# Designing a minibinder against an Oricola DUF1488 protein

The target is a DUF1488 family protein from Oricola, or possibly one domain of it.

Target sequence: MALKFLDDMSYFDHRRQQMRFVAHDGSKAVSFRIELDAFYSPGIEDSGGETDYLGAFYQNLDAIHAAAQAAYQKGGRSSYFLSNEDLRS

The site consists mostly of strands and loops. The target's Met9, Tyr11 and Val22 offer nonpolar surface, surrounded by basic residues (Arg15, Arg16, Arg20, Arg33) and acidic ones (Asp8, Asp13, Glu50). An 88-residue minibinder meets it with its first and third helices.

Starting binder: HELTPEEEARRRRELRRVLREIRRLLRVLDKVDDPRDVRDVVIRIYRLMGTIKDEQVRDTFEVVVTDLLADQFGEEEARRIVEEAENA

Computed backbone of the complex, before any changes:
Amino acid sequence: MALKFLDDMSYFDHRRQQMRFVAHDGSKAVSFRIELDAFYSPGIEDSGGETDYLGAFYQNLDAIHAAAQAAYQKGGRSSYFLSNEDLRS
Amino acid sequence: HELTPEEEARRRRELRRVLREIRRLLRVLDKVDDPRDVRDVVIRIYRLMGTIKDEQVRDTFEVVVTDLLADQFGEEEARRIVEEAENA
């Protein structure tokens, strides 16, 4: 069960404050959402913006992909929601 | 089967340009609530998606767009908006 992630396909959902990304298990698309709080911590003077959120997402990409892979292994579902608890392990 | 380095580089540059434009339109979509503006933005996204050669990339954005619309309007209305954009 190996997911293939597309590096440039992530999108920040402002309404939900989540990063959205999609992976593929062969021809099967698997949708993921991850809370901003799971990978982003604002600095002292940080106003926060999509560029900063994307940067933090990519800096944590290995951990995020590992959490996504782990969640997918359990059920083979097509949609998943990841939280900071999923990354802390 | 591998692409030449030049072909791969060109495809990646073209893809990055299109993705940047789609992301810009997704930000606009996130801010509009008027159904006509929503439809216009989705139409523009789908036209850009049509220029993408890689089926997995197109499928990825189709999922993103459909999920965003379903979150905002419900699944039935999301399908209706997508169908209109595909036919425009």

All structures and effects here are computed rather than measured, with each effect coming from a comparison of predicted interfaces. Every variant carries swaps in the binder and is judged against the working design, the best so far.

## Variant 1

Q: What does p.Asp67Ser do to the starting design?

A: Predicted affinity decreases. The binder's Asp67, in helix 3, hydrogen-bonds to target Ser31. Serine is shorter and uncharged, so it may not sustain that bond, though the model cannot place this variant reliably. The starting design stays.

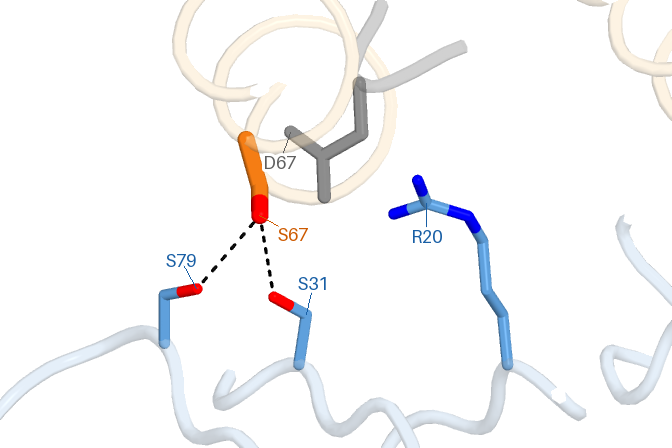
The p.Asp67Ser swap near target Arg20, Ser31 and Ser79, with the old side chain gray, the new one orange and target residues blue. Only one of the repeated predictions is pictured each time, with dashes for its possible hydrogen bonds; only those that persist from model to model count as bonds in the text.

## Variant 2

Q: How does p.Asp30Glu/p.Gly50Ser/p.Leu68Met fare?

A: It is predicted to bind better and becomes the working design. In helix 1, Glu30 gives up aspartate's salt bridge to target Arg15 but keeps the backbone hydrogen bonds to His14 and Arg15. The longer side chain also hydrogen-bonds to target Tyr11 and packs against Tyr11 and Asp13, while binder Arg27 gains contacts with Tyr11.

Met68 covers target Tyr11 and Arg20 as leucine did, and binder position 50, in helix 2, makes no lasting contact either way. Fuller engagement of Tyr11 is a plausible cause, but no single swap can take the credit.

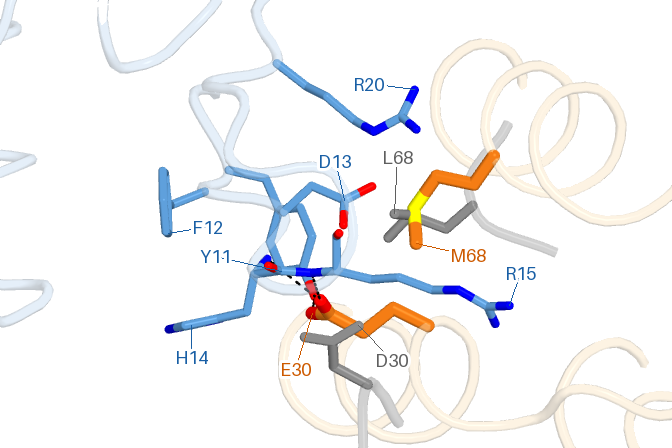
The p.Asp30Glu and p.Leu68Met swaps beside target Tyr11, Asp13, His14, Arg15 and Arg20.

## Variant 3

Q: What follows from p.Glu30Arg/p.Val64Ile/p.Met68Tyr?

A: Predicted affinity decreases sharply, and the swaps are dropped. No dependable pose emerges. Arginine would put a positive charge where the binder's Glu30 bonds to the target backbone near Arg15, while Ile64 and Tyr68 add bulk near target Arg20. Any of these could contribute.

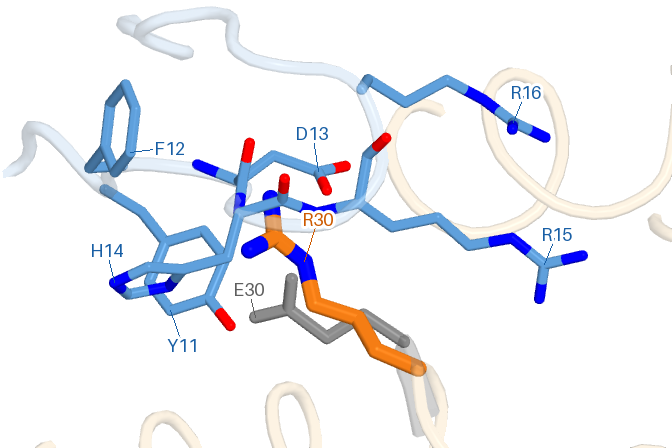
The p.Glu30Arg swap, overlaid on the earlier design's pose, with target residues Tyr11 to Arg16.

## Variant 4

Q: What happens with p.Glu30Ile alone?

A: The variant is predicted to bind much worse, so Glu30 stays. Isoleucine's side chain cannot reproduce glutamate's hydrogen bonds to target Tyr11 and the His14–Arg15 backbone. The pose becomes uncertain, suggesting that nonpolar packing cannot replace those bonds.

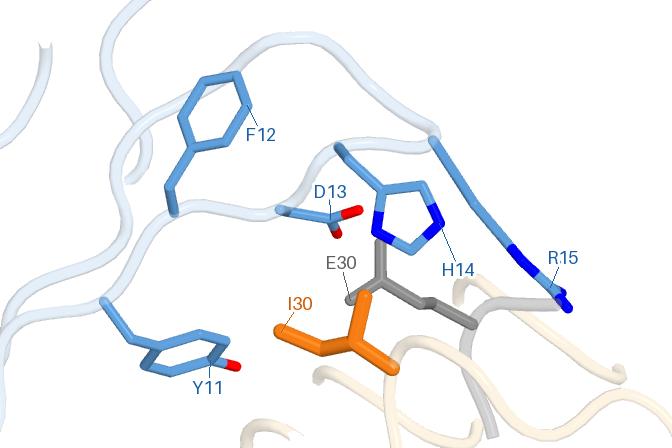
The p.Glu30Ile swap beside target residues Tyr11 to Arg15.

## Variant 5

Q: How does p.Leu19Gly/p.Asp59Asn/p.Met68Leu compare?

A: It is predicted to bind worse and is set aside. Gly19 loses leucine's light touch on target Met9, and glycine may also loosen helix 1, whose Leu26 and Arg27 lose backbone hydrogen bonds to target Tyr11. Asn59 remains peripheral, and Leu68 keeps methionine's packing partners. A few new contacts along helix 3 apparently do not compensate.

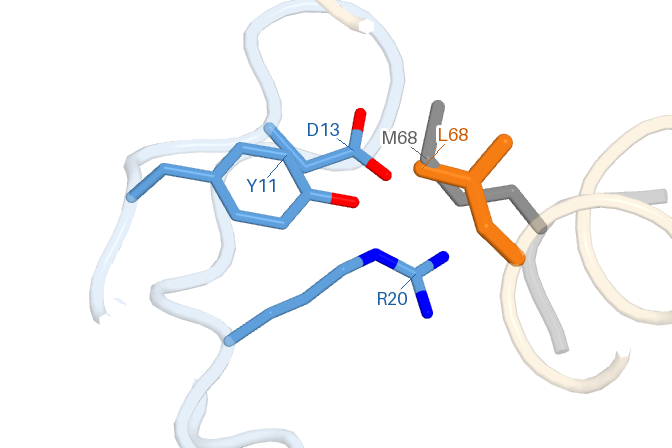
The p.Met68Leu swap with target Tyr11, Asp13 and Arg20.

## Variant 6

Q: What is the effect of p.Glu30Lys/p.Asp67Arg/p.Met68Asp?

A: A large decrease in predicted affinity rules it out, and its placement is unreliable. Two binder acids turn basic: Glu30, which bonds to the target's His14–Arg15 backbone, and Asp67, which bonds to target Ser31 and Ser79. A charge also replaces the methionine lying against target Tyr11. The individual costs cannot be separated.

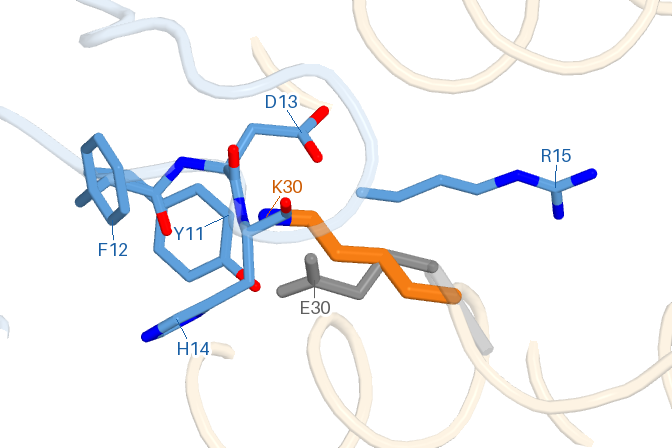
The p.Glu30Lys swap, superimposed on the earlier design's pose, with target residues Tyr11 to Arg15.

## Variant 7

Q: What does p.Asp71Gly do?

A: Predicted affinity decreases steeply, so Asp71 is retained. This helix 3 residue forms salt bridges with target Arg20 and Arg33 and packs against Arg16. Glycine offers the arginines no countercharge and favors helices poorly, which may be why no convincing pose is found.

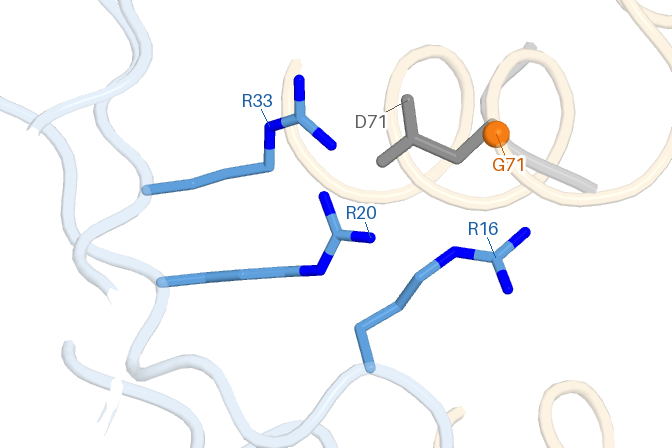
The p.Asp71Gly swap, laid over the earlier design's pose, with target Arg16, Arg20 and Arg33.

## Variant 8

Q: How does p.Phe61Trp fare?

A: It is predicted to bind much better and becomes the working design. The binder's Phe61, in helix 3, packs against target Met9, whereas tryptophan reaches both Met9 and Tyr11. The larger ring probably fills spare room and buries more nonpolar surface. As the only swap, it earns the credit.

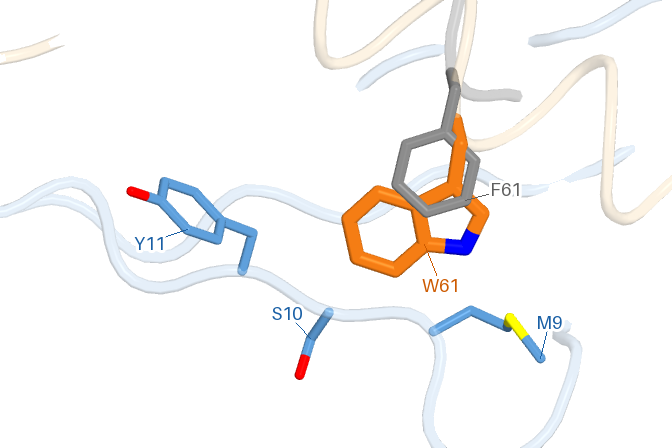
The p.Phe61Trp swap beside target Met9, Ser10 and Tyr11.

## Variant 9

Q: What comes of p.Ile52Arg/p.Gln56Val/p.Asp59Asn?

A: Predicted affinity decreases greatly, leaving the working design unchanged. The binder's Gln56 hydrogen-bonds with target Lys4, His24 and Gly26. Val56 packs against target Leu6 and His24 but makes none of those bonds. That loss is a likely cause, although loop residue Arg52, which has no stable target contact, and peripheral Asn59 could act indirectly.

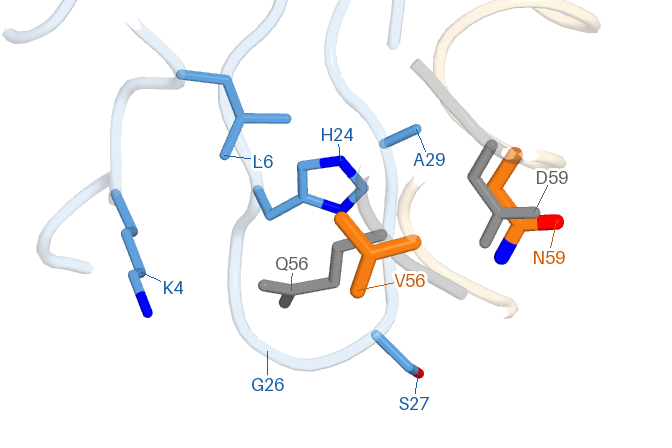
The p.Gln56Val and p.Asp59Asn swaps near target Lys4, Leu6, His24, Gly26, Ser27 and Ala29.

## Variant 10

Q: How does p.Leu15Gln/p.Glu30Phe/p.Val64Ala compare?

A: This variant is predicted to bind far worse and is discarded, with no trustworthy pose. The binder's Leu15 has no persistent target contact, and its Val64 only grazes the site. Phe30 removes the hydrogen-bonding carboxylate, as isoleucine did, making it the main suspect, though not an isolated one.

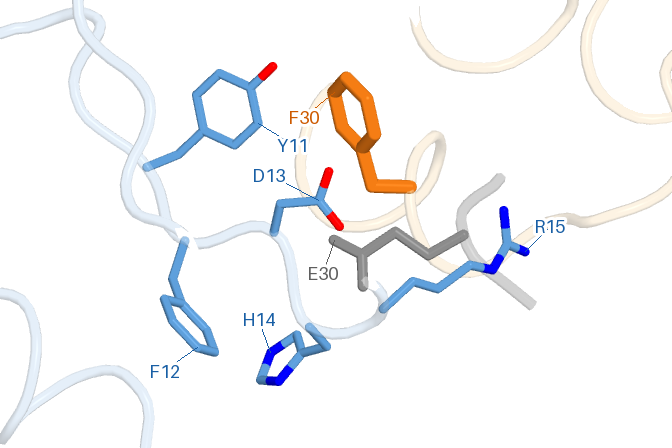
The p.Glu30Phe swap with target residues Tyr11 to Arg15.

## Variant 11

Q: What happens with p.Glu30Gln/p.Val57Ala/p.Asp59Asn?

A: Again predicted affinity decreases sharply, the pose is uncertain and nothing is kept. Glutamine preserves glutamate's shape without its charge, so binder position 30 may need a true acid. However, Ala57 also trims a side chain that rests on target Met9, and Asn59 removes another charge, so that reading is tentative.

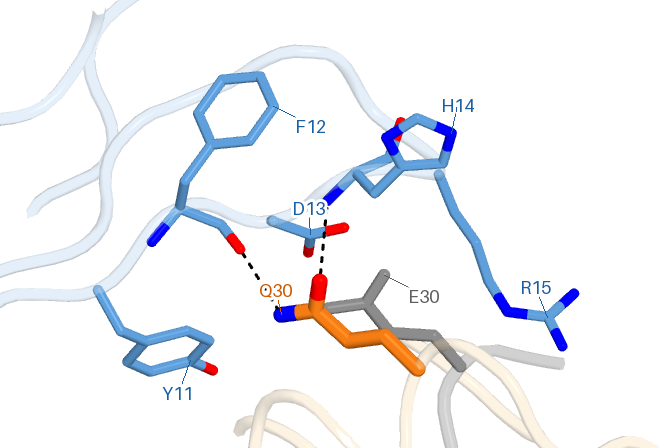
The p.Glu30Gln swap next to target residues Tyr11 to Arg15.

## Variant 12

Q: What is the effect of p.Leu26Gln?

A: The binder is predicted to bind much worse, so Leu26 stays. Glutamine still packs against target Tyr11 and adds a hydrogen bond to the Phe12 backbone. But the pose shifts, and binder Arg23 loses its backbone bonds to target Asp8 and Ser10 and its packing on Tyr11. A new hydrogen bond can apparently cost more than it brings when it displaces neighbors.

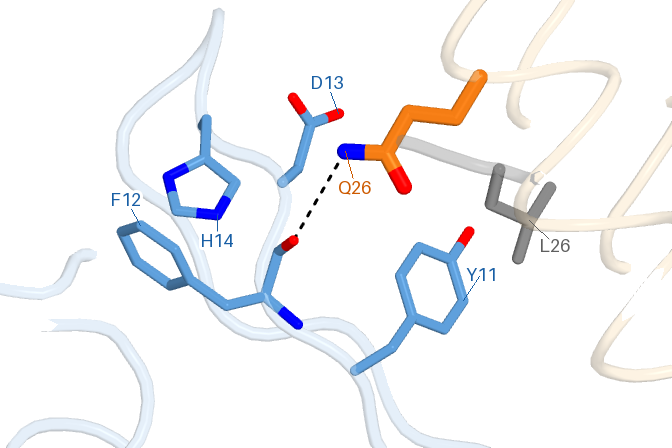
The p.Leu26Gln swap beside target Tyr11, Phe12, Asp13 and His14.

## Variant 13

Q: What follows from p.Arg27Glu/p.Asp33Ser/p.Met68Lys?

A: Predicted affinity decreases by a wide margin, and the variant is dropped. Glu27 replaces a salt bridge to target Glu50 with like charges in proximity, and loses arginine's contacts with target Tyr11. In the binder's loop, Ser33 gives up the salt bridge to target Arg15. Lys68 gains one with target Asp13 but stops packing against Arg20. The losses seem to outweigh that gain.

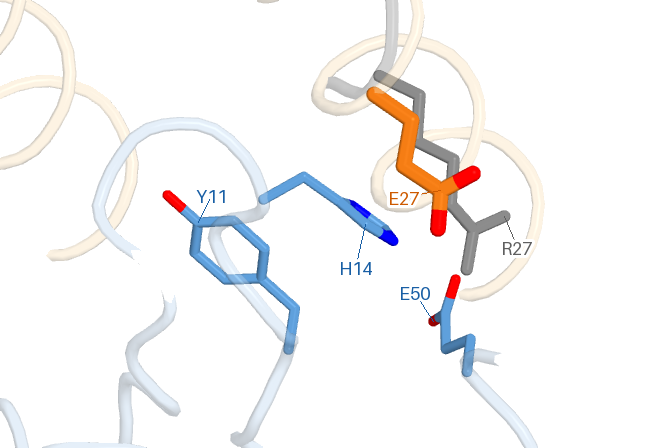
The p.Arg27Glu swap with target Tyr11, His14 and Glu50.

## Variant 14

Q: What does p.Met68Leu do alone?

A: Predicted affinity is essentially unchanged, and the working design keeps Met68. Both side chains pack against target Tyr11 and Arg20, so either medium-sized nonpolar residue seems to serve. This suggests that the changes in variants 2 and 5 came mainly from their other swaps, although those variants lacked the binder's Trp61.

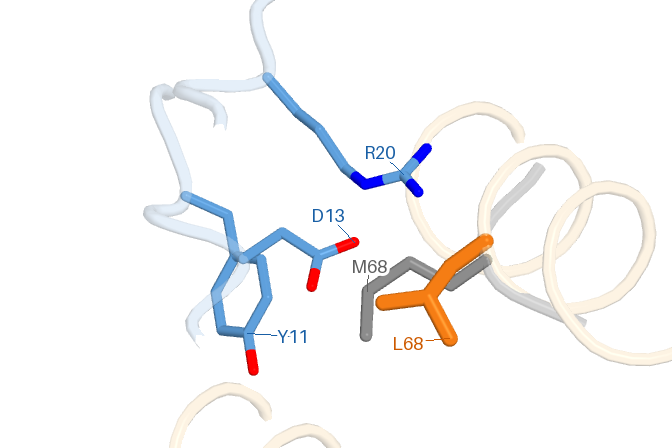
The p.Met68Leu swap beside target Tyr11, Asp13 and Arg20.

## Variant 15

Q: How does p.Arg23Glu fare?

A: It is predicted to bind worse, so Arg23 remains. This helix 1 arginine forms a salt bridge with target Asp8 and hydrogen-bonds to the Asp8 and Ser10 backbone. Glutamate keeps only the packing on target Tyr11, presumably because it has the wrong charge and cannot donate bonds to backbone carbonyls.

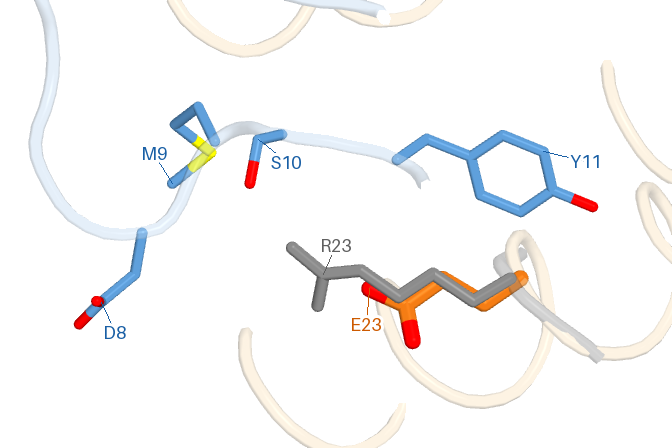
The p.Arg23Glu swap near target Asp8, Met9, Ser10 and Tyr11.

## Variant 16

Q: What comes of p.Leu15Met/p.Leu19Phe/p.Leu26Met?

A: Predicted affinity decreases, and the leucines stay. Phe19 extends its packing from target Met9 to Asp8, Met26 adds a backbone hydrogen bond to target Tyr11, and Met15 remains off the interface. Meanwhile binder Trp61 loses contact with Tyr11, and binder Gln56 loses its backbone bond to target His24. The altered helix 1 may disturb how helix 3 sits.

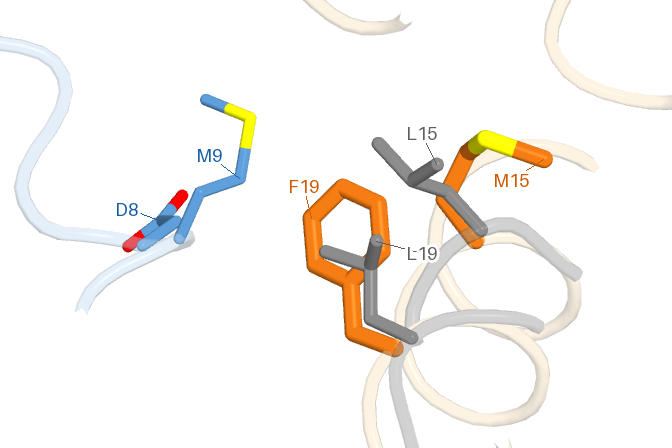
The p.Leu19Phe and p.Leu15Met swaps with target Asp8 and Met9.

## Variant 17

Q: How does p.Gln56Met/p.Asp67Ile/p.Gln72His compare?

A: It is predicted to bind far worse and is not kept. Nonpolar side chains replace two of the binder's hydrogen-bonding residues, Gln56 (to target Lys4 and Gly26) and Asp67 (to target Ser31). His72 replaces a glutamine that lies against target Arg15. Lost polar bonds are a reasonable explanation, but no reliable pose is available to check it.

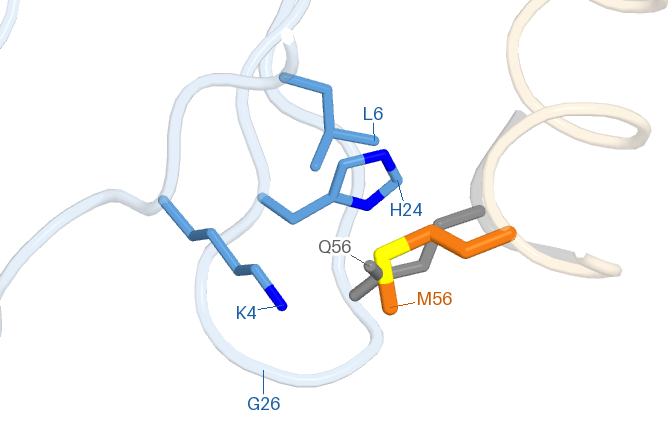
The p.Gln56Met swap near target Lys4, Leu6, His24 and Gly26.

## Variant 18

Q: What happens with p.Met68Trp?

A: Predicted affinity decreases, so Met68 stays. Tryptophan packs against target Arg20 but no longer Tyr11. Binder Glu30 also loses its packing on target Tyr11 and Asp13 and its bond to the Arg15 backbone. Unlike position 61, this spot seems too tight for so large a ring.

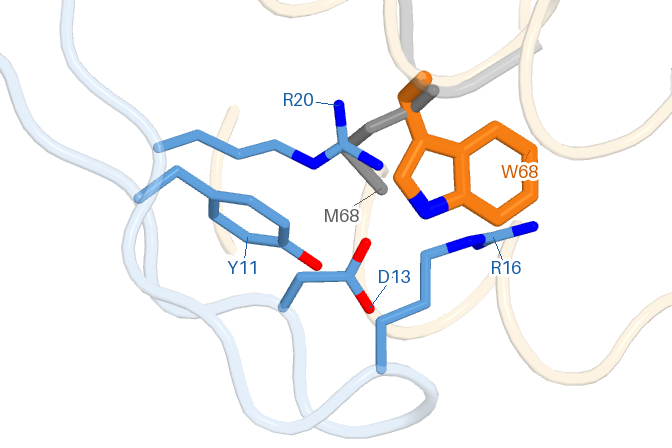
The p.Met68Trp swap with target Tyr11, Asp13, Arg16 and Arg20.

## The final design

The best design is variant 8, which carries p.Asp30Glu/p.Gly50Ser/p.Phe61Trp/p.Leu68Met. It is predicted to bind much better than the starting design, and its interface is modelled with confidence.

Final binder: HELTPEEEARRRRELRRVLREIRRLLRVLEKVDDPRDVRDVVIRIYRLMSTIKDEQVRDTWEVVVTDMLADQFGEEEARRIVEEAENA

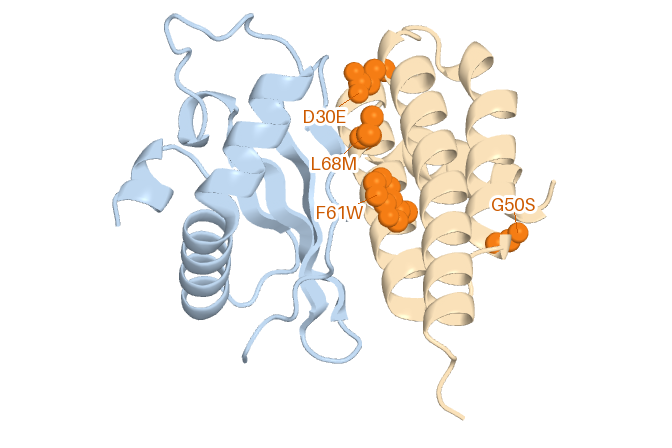
The whole final complex, with the target pale blue, the binder pale orange and side chains that differ from the start as orange spheres.

## What this target wants

The predictions favor nonpolar cover over the target's Met9 and Tyr11, sized to each binder position: tryptophan at 61, leucine at 26, and methionine or leucine at 68.

Around that patch, they favor matched polar partners. Binder position 30 suits an acid, glutamate in the best design, facing target Tyr11 and the His14–Arg15 backbone. Binder Asp71 pairs with target Arg20 and Arg33, Asp67 with target Ser31, and Arg23 with target Asp8. Binder Gln56, Arg27 and Asp33 also look worth keeping, though they were changed only alongside other swaps.

The predictions disfavor stripping or reversing these charges, trading hydrogen-bonding side chains for nonpolar ones, and placing glutamine at binder position 26 or tryptophan at 68. An added contact seems to help only when the existing ones survive.